The target was a polymerase beta nucleotidyltransferase domain-containing protein from Bacillota, possibly a single domain of it: MNTLTKSNKMIVKQIRERMELFESFEQVYLFGSVLNFSTTYNDIDILIIYKEYSSEIGEQFKIIAEELGKVCGSFIDLTALSVEEEKDVVFLKKLKSHYLQMK

The starting binder was a nanobody (VHH): EVQLQESGGGLVQAGGSLRLSCAASGSISDYKGMGWYRQAPGKQREVVAVIIMGDGINYVDSVKGRFTISRDNAKNTVYLQMNSLKPEDTAVYYCNVSRYFSRAFGEWGKGTLVTVSS

Here is the predicted structure of the unmutated complex.
């Protein structure tokens, strides 16, 4: 039931091969329809948790969306929260374990 | 938080053009994300185009070269120029703006219907 399709397994592999893109961030999660073995998807949902915002972090968000979009052939739907913002909105808890931690 | 009002939808023949507008009730200049999404009957809502902080613009492959997202901060408005429309583009189009890089915490408009006939 939770087995990824061949296409979705390739997406996960492609992201794992480029984790240096996320070096500056505290945590990285994959979530959404790309994790569902029985559905097609139009985008790839990634959650990033960063410590403090800076212009360098903002530029890295743009780089990630562009580079992974090219590699994966899909739109990268990036959700980025600071550690403090995550404490406030509890995004991970709302996902109810339907995510894959990448970092 | 701002309220969003989409306009510009309608019926158009294939090959035609439409320009969608999303007017915000207040300033959106510090918002980290802005985008257009669409939902066709019986399908999930999908991303169409987004503006990412730092002037990054991204499109779903099916609309690249045909659609252009832009914004006018002075008018607190986000636009979607839609050219070379196809029947497959028929959907309700929704605007979203967010103070975070997250759709979950963004403000959504009510949508505007675009129907592209053969």

The site centred on the target's strand residues Ile76 to Leu81. Around them lay helix residues, including Phe61, Lys62, Ala65, Glu85, Val89 and Phe91, and the loop residues Asn42, Asp43, Tyr53 and Phe75. The nanobody initially bound mostly through CDR3 residues 100 to 105, with CDR2 Met53 against the target's Tyr53 and framework Val47 against its Phe75. Numbering runs sequentially along each chain, without an antibody scheme.

Every structure and binding outcome here was computed, and none was measured.

## Trial 1: Met53Glu and Phe101Leu

With Met53Glu in CDR2 and Phe101Leu in CDR3, predicted affinity was much higher than at the start. Leu101 kept the phenylalanine's packing on target Phe61 and Ala80 and its backbone hydrogen bond to Ala80, while Glu53 only grazed target Tyr53.

The pose shifted, bringing the binder's Gln44 against target Asn42. Binder Arg103 traded salt bridges with target Asp43 and Asp77 for packing on Phe61 and Phe75, and binder Ala104 left target Phe91. The smaller leucine may have let the loop settle differently, but neither substitution was tested alone. This pair became the current lead.

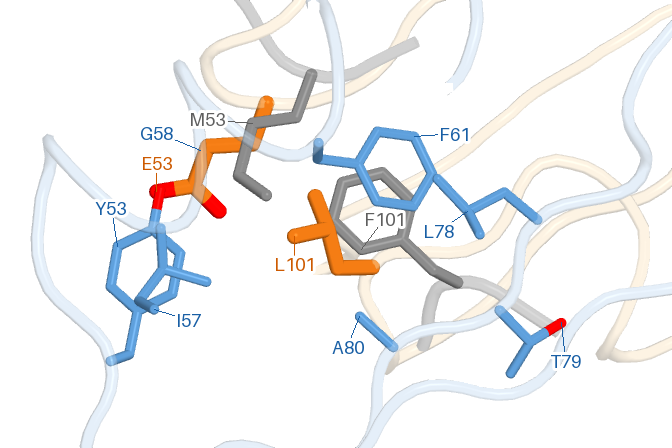
Phe101Leu and Met53Glu near target Tyr53, Phe61 and Ala80, with old side chains in gray, new ones in orange and target residues in blue. Here and below, any dashes link polar atoms that lie close in one sampled model; the text goes by what most predictions agree on, which may be fewer bonds.

## Trial 2: Gly54Ile

Gly54Ile in CDR2 was expected to reduce affinity. The glycine had made only marginal contact with target Gly58. Isoleucine packed on target Tyr53, but the binder's Gln44 lost its hydrogen bond and packing with target Asn42. The branched side chain may have nudged the binder enough to cost that contact, and Gly54 stayed.

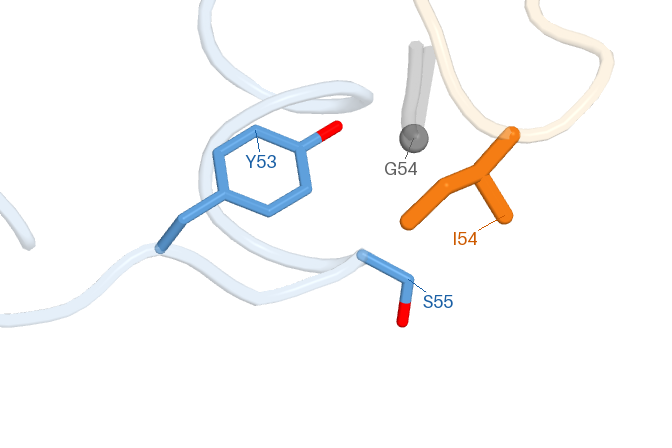
Gly54Ile near target Tyr53 and Ser55, with the old binder laid onto the new pose.

## Trial 3: Ser102Asp and Phe105Tyr

Combining Ser102Asp and Phe105Tyr in CDR3 gave much lower predicted affinity. Ser102 had packed against and hydrogen-bonded to target Thr79, while Phe105 lay on Thr79, Val89 and Phe91. The variant could not be placed reliably, so its contacts were unknown. An added charge near the acidic target surface or a hydroxyl in a greasy patch could each have been costly. Neither was kept.

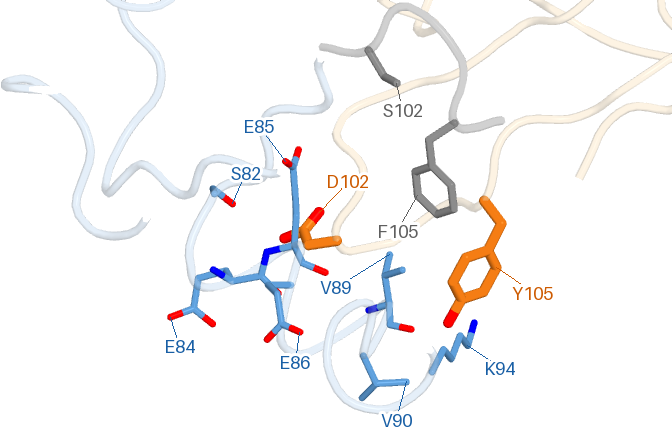
Phe105Tyr and Ser102Asp with target Glu85, Val89 and Lys94, the variant laid onto the earlier design's pose.

## Trial 4: Gly56Ser and Arg103Phe

Gly56Ser in CDR2 together with Arg103Phe in CDR3 was expected to enhance affinity. Arginine had packed on target Phe61 and Phe75 and hydrogen-bonded to the Ile76 backbone. Phenylalanine gave up that bond but kept the backbone pairing with Leu78 and extended the packing to Ala65, Asp77 and Leu78. This largely nonpolar pocket plausibly suited a ring better than a charge.

Ser56 touched target Lys62, whereas glycine had made no stable contact. The binder's Ile52 also packed on Lys62, its Asp55 formed a salt bridge there, and its Glu53 hydrogen-bonded to target Tyr53. Either substitution could have contributed, and both entered the current lead.

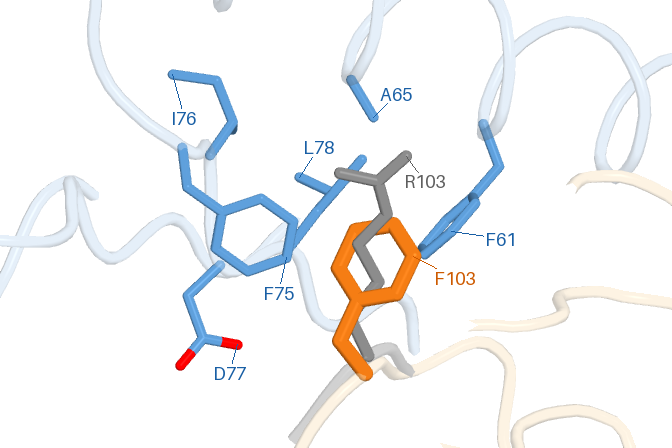
Arg103Phe among target Phe61, Ala65, Phe75, Asp77 and Leu78.

## Trial 5: Phe103Tyr and Phe105Met

Predicted affinity was far lower with Phe103Tyr and Phe105Met. Met105 reached the same target residues as phenylalanine had: Thr79, Leu81, Val89 and Phe91. Tyr103 retained only target Phe61 and Phe75, losing the rest of the pocket and the backbone bond to Leu78. That suggested a poor fit for the hydroxyl, although methionine may have shared the blame. Both phenylalanines remained.

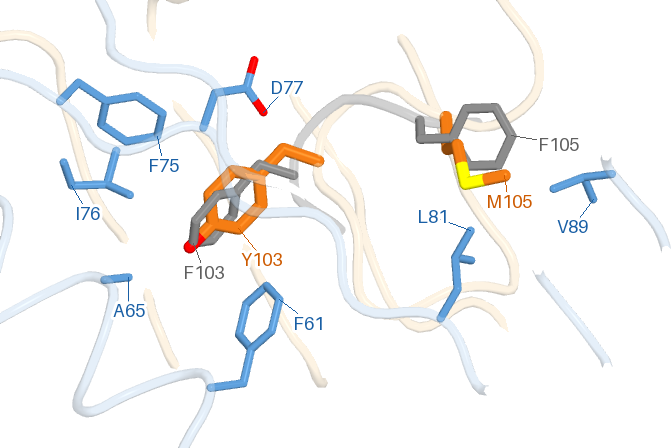
Phe103Tyr and Phe105Met with target Phe61, Phe75, Leu81 and Val89.

## Trial 6: Ser56Tyr and Leu101Thr

Ser56Tyr paired with Leu101Thr was expected to reduce affinity sharply. Leu101 had packed on target Tyr53, Phe61 and Ala80 and paired with the Ala80 backbone. In the variant's different pose, Thr101 touched only target Thr79, and position 56 had moved from target Lys62 to Phe91 and Lys94. Losing a hydrophobic anchor, adding CDR2 bulk, or both may have displaced the binder. The current lead stood.

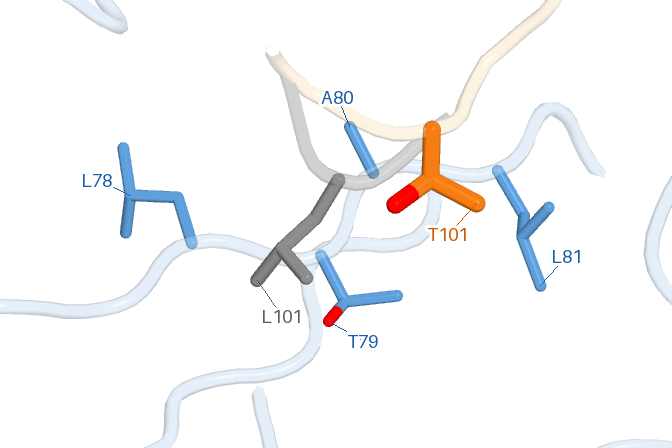
Leu101Thr beside target Leu78 to Leu81, with the old binder laid onto the new pose.

## Trial 7: Glu53Arg and Leu101Asn

Glu53Arg and Leu101Asn lowered predicted affinity greatly. The binder again adopted another pose. Arg53 gave up glutamate's hydrogen bond to target Tyr53, instead packing on Phe31 and Phe91 and forming salt bridges with Asp45 and Asp77. Asn101 kept the backbone bond to target Ala80 and contacted Asp77 and Thr79, but lost leucine's hydrophobic packing. The new polar contacts apparently did not compensate, and the pair was dropped.

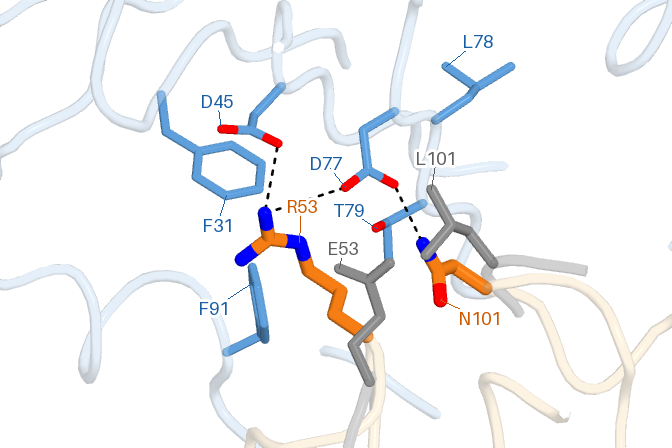
Leu101Asn and Glu53Arg with target Phe31, Asp45, Asp77 and Thr79, the old binder laid onto the new pose.

## Trial 8: Ala104Ser

Predicted affinity was higher with Ala104Ser in CDR3. Alanine had hardly reached target Asp77, whereas serine hydrogen-bonded to it. A hydroxyl offers a carboxylate a donor with little extra bulk, which likely explained the gain from this single change. Ser104 joined the current lead.

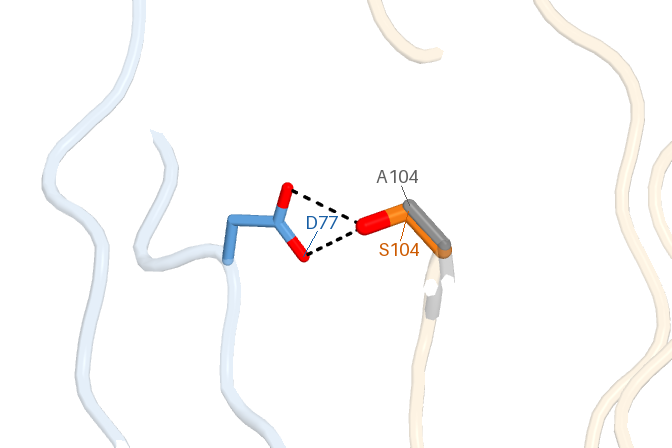
Ala104Ser beside target Asp77.

## Trial 9: Ser102Asp and Phe103His

Ser102Asp with Phe103His was expected to reduce affinity substantially. No dependable pose emerged. The pair replaced the serine bonded to target Thr79 and put a more polar ring at the position that had filled the Phe61 and Phe75 pocket. Both variants carrying Asp102 lacked a clear pose, which cast suspicion on it without isolating it. Neither substitution was retained.

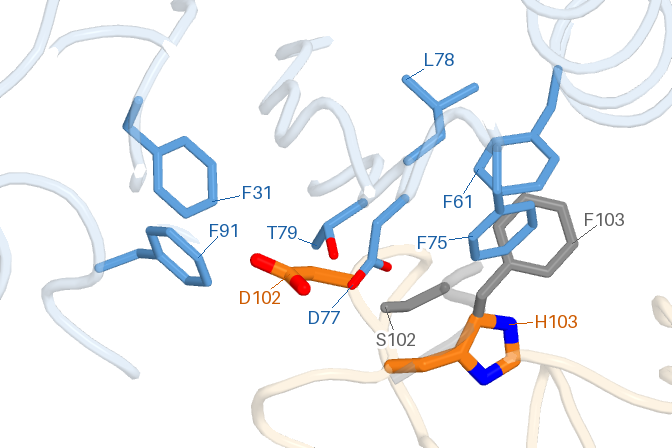
Phe103His and Ser102Asp with target Phe61, Phe75, Asp77 and Thr79, the variant laid onto the earlier design's pose.

## Trial 10: Asp30Gly and Glu53Lys

With Asp30Gly in CDR1 and Glu53Lys, predicted affinity was lower. Position 30 made no consistent contact before or after. Lys53 still packed on target Tyr53 but lost the hydrogen bond, and binder Gln44 came away from target Asn42. Unlike glutamate, lysine cannot accept a hydrogen bond from tyrosine, though an indirect effect of Gly30 remained possible. The current lead was unchanged.

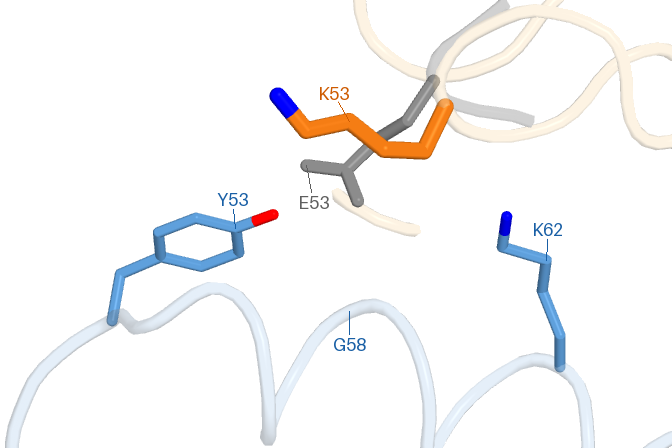
Glu53Lys near target Tyr53, Gly58 and Lys62.

## Trial 11: Ser102Met

Ser102Met alone made predicted affinity much lower. The variant had no trustworthy pose. Methionine is longer than serine and lacks the hydroxyl that suited target Thr79. Together with the aspartate variants, this suggested a need for a small, neutral hydrogen-bonding residue, and Ser102 stayed.

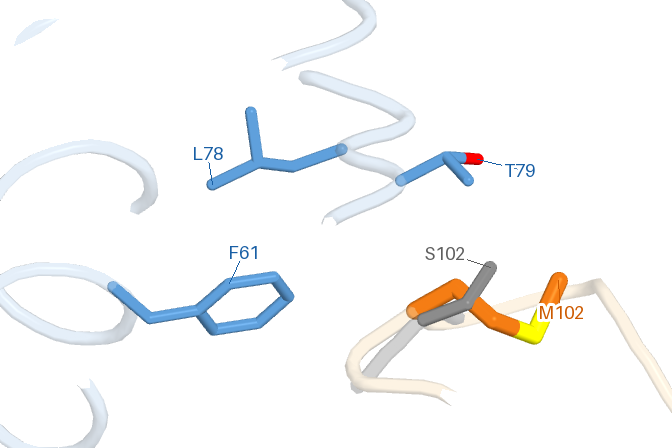
Ser102Met with target Phe61, Leu78 and Thr79.

## Trial 12: Ile52Phe and Tyr100Phe

Ile52Phe in CDR2 and Tyr100Phe in CDR3 were together expected to reduce affinity. Phe52 kept isoleucine's contact with target Phe61 but lost Lys62. Phe100 packed on target Leu81, Glu85 and Val89 just as tyrosine had. The visible loss was therefore at position 52, though the missing hydroxyl may also have mattered. Neither went forward.

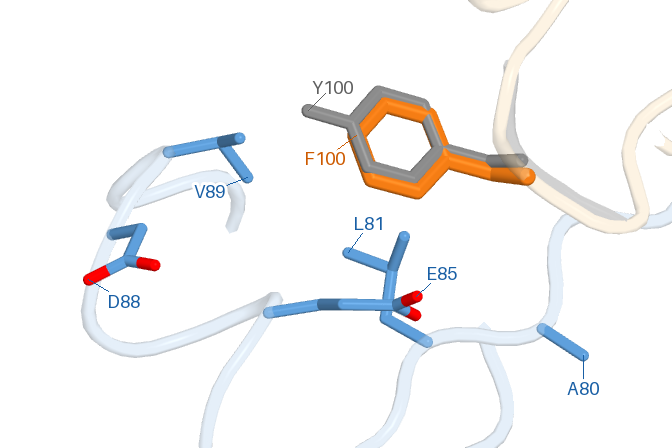
Tyr100Phe beside target Leu81, Glu85 and Val89.

## Trial 13: Phe105Leu

Phe105Leu lowered predicted affinity. Leucine still packed on target Thr79, Leu81 and Phe91 but no longer reached Val89. Hydrophobicity alone seemed insufficient for a patch that the larger ring could span, so Phe105 was kept.

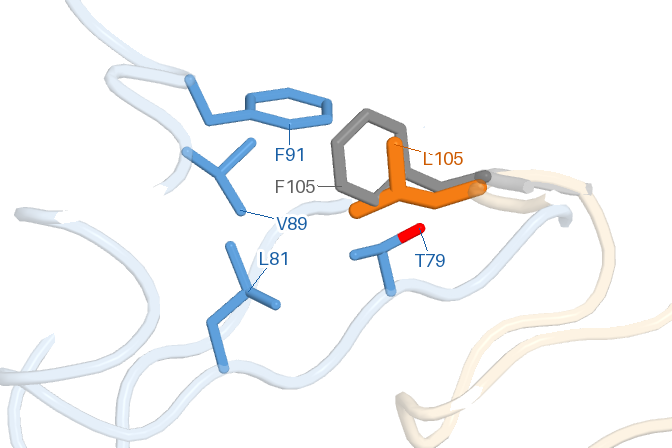
Phe105Leu against target Thr79, Leu81, Val89 and Phe91.

## Trial 14: Tyr100Ser

Tyr100Ser was expected to reduce affinity greatly. Tyrosine had covered target Leu81, Glu85 and Val89. In a different pose, Ser100 instead touched target Phe61 and paired with the Ala80 backbone, roles previously held by binder Leu101. The ring probably helped keep CDR3 in register along the strand, and it stayed.

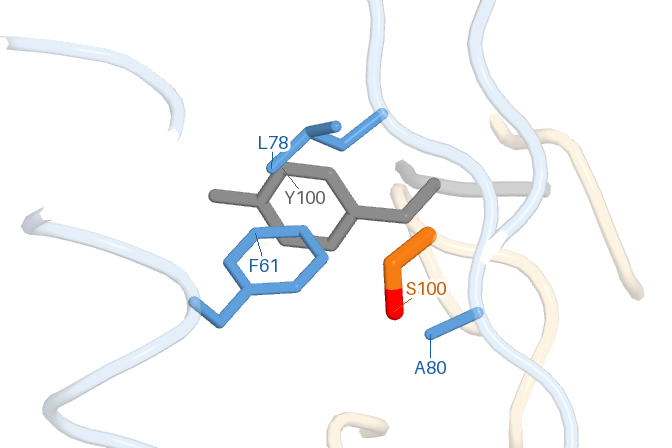
Tyr100Ser with target Phe61, Leu78 and Ala80, the old binder laid onto the new pose.

## Trial 15: Ile52Gln

Predicted affinity was far lower after Ile52Gln. Isoleucine had packed on target Phe61 and Lys62, whereas glutamine merely brushed Phe61. Since phenylalanine had also lost Lys62, this spot appeared to favor a compact aliphatic side chain. The current lead kept Ile52.

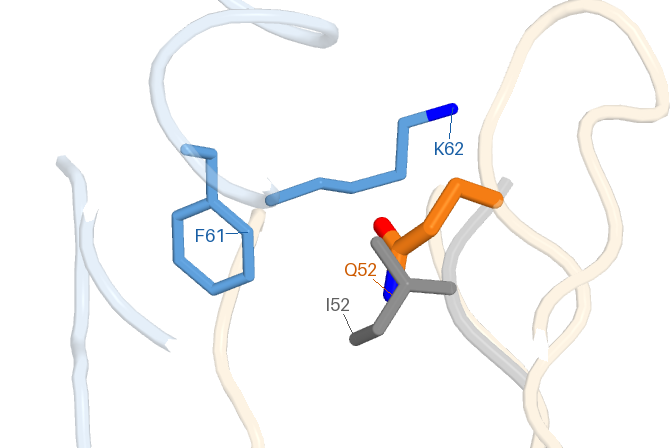
Ile52Gln beside target Phe61 and Lys62.

## Trial 16: Phe105Pro

Phe105Pro gave much lower predicted affinity. Proline held none of phenylalanine's contacts with target Thr79, Leu81, Val89 and Phe91. The pose shifted, and binder Gln44 lost target Asn42. Proline's short reach and constrained backbone probably both hurt, and it was discarded.

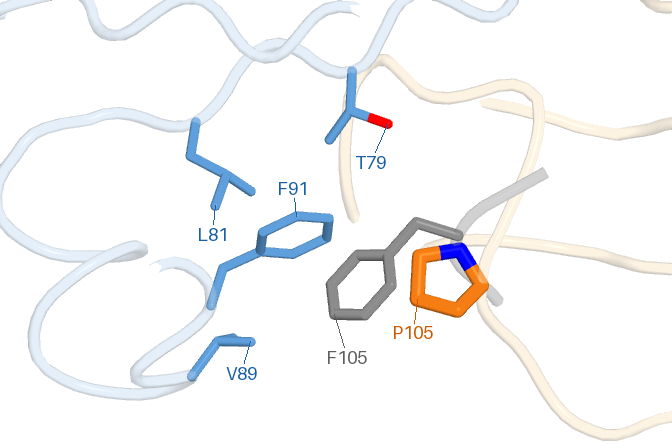
Phe105Pro with target Thr79, Leu81, Val89 and Phe91.

## Trial 17: Phe103Trp and Ser104His

Phe103Trp combined with Ser104His was expected to reduce affinity markedly. Like tyrosine earlier, Trp103 retained only target Phe61 and Phe75 and lost the backbone bond to Leu78. His104 kept a hydrogen bond to target Asp77, added one to Asp45, and packed on Phe31 and Asp77. Binder Lys32 gained a salt bridge with target Glu85, while binder Ile52 left target Lys62. The extra bulk may have unseated the loop despite the new bonds, and the pair was not adopted.

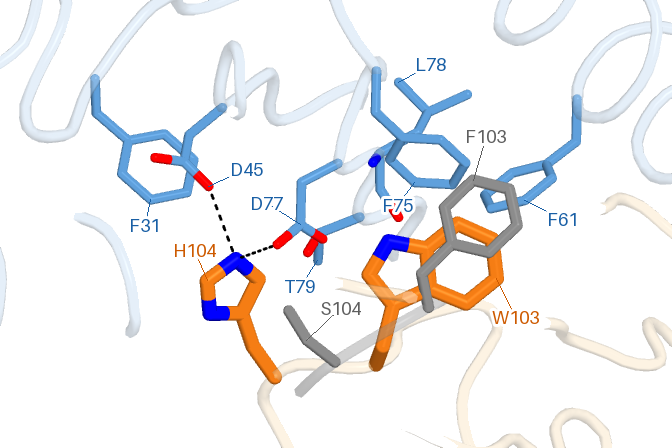
Phe103Trp and Ser104His with target Phe31, Asp45, Phe61, Phe75 and Asp77.

## Trial 18: Tyr100Asn and Phe103Leu

With Tyr100Asn and Phe103Leu, predicted affinity was much lower. The pose changed, and Asn100 contacted target Phe61 and the Ala80 backbone as Ser100 had. Leu103 left phenylalanine's pocket altogether, packing on target Glu85 and hydrogen-bonding to it through the backbone. Losing the ring at position 100 could have explained the rearrangement, so leucine's own effect was unclear. The current lead stood.

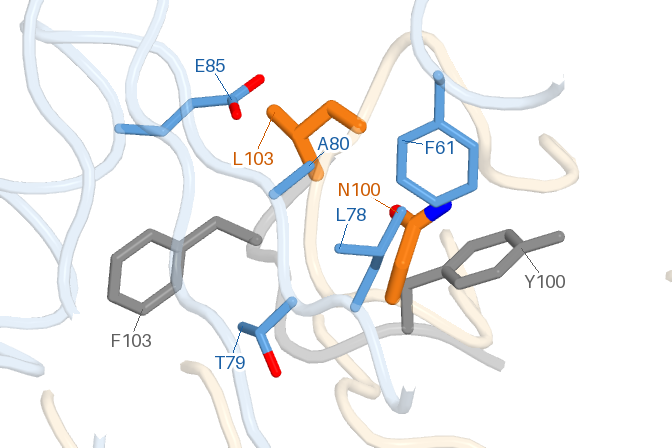
Phe103Leu and Tyr100Asn with target Phe61, Ala80 and Glu85, the old binder laid onto the new pose.

## What the predictions favored

The best design came from trial 8 and carried Met53Glu, Gly56Ser, Phe101Leu, Arg103Phe and Ala104Ser. Its interface was modelled with confidence, and its predicted affinity was much higher than the starting nanobody's.

Its sequence was: EVQLQESGGGLVQAGGSLRLSCAASGSISDYKGMGWYRQAPGKQREVVAVIIEGDSINYVDSVKGRFTISRDNAKNTVYLQMNSLKPEDTAVYYCNVSRYLSFSFGEWGKGTLVTVSS

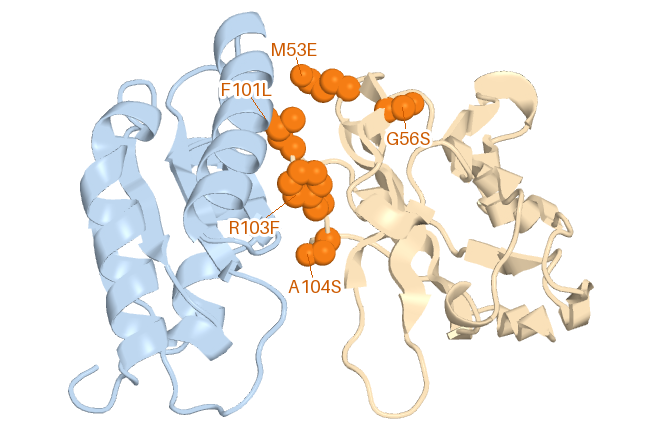
The whole final complex, with the target in pale blue, the binder in pale orange and side chains that differ from the start as orange spheres.

The predictions favored a CDR3 lying along the target strand, with backbone bonds from binder 101 to target Ala80 and from binder 103 to target Leu78. Leu101 and Phe103 supplied hydrophobic packing around target Phe61, while Tyr100 and Phe105 covered target Leu81 and Val89, with Phe105 also reaching Phe91. Between these anchors, small hydroxyl side chains were preferred: Ser102 for target Thr79 and Ser104 for target Asp77.

In CDR2, the models favored aliphatic Ile52 against target Phe61 and Lys62, glycine over isoleucine at 54, and acidic Glu53 and Asp55 facing target Tyr53 and Lys62, respectively. Binder Lys32, Gln44 and Val47 rounded out the interface on target Tyr53, Asn42 and Phe75.

Single substitutions argued against shrinking the rings at 100 or 105, putting methionine at 102, or making 52 polar. Paired substitutions argued less directly against polar residues at 101, aspartate at 102, positive charge at 53, and larger or more polar rings at 103. Extra salt bridges did not rescue predicted affinity when the hydrophobic packing and backbone pairing were disturbed.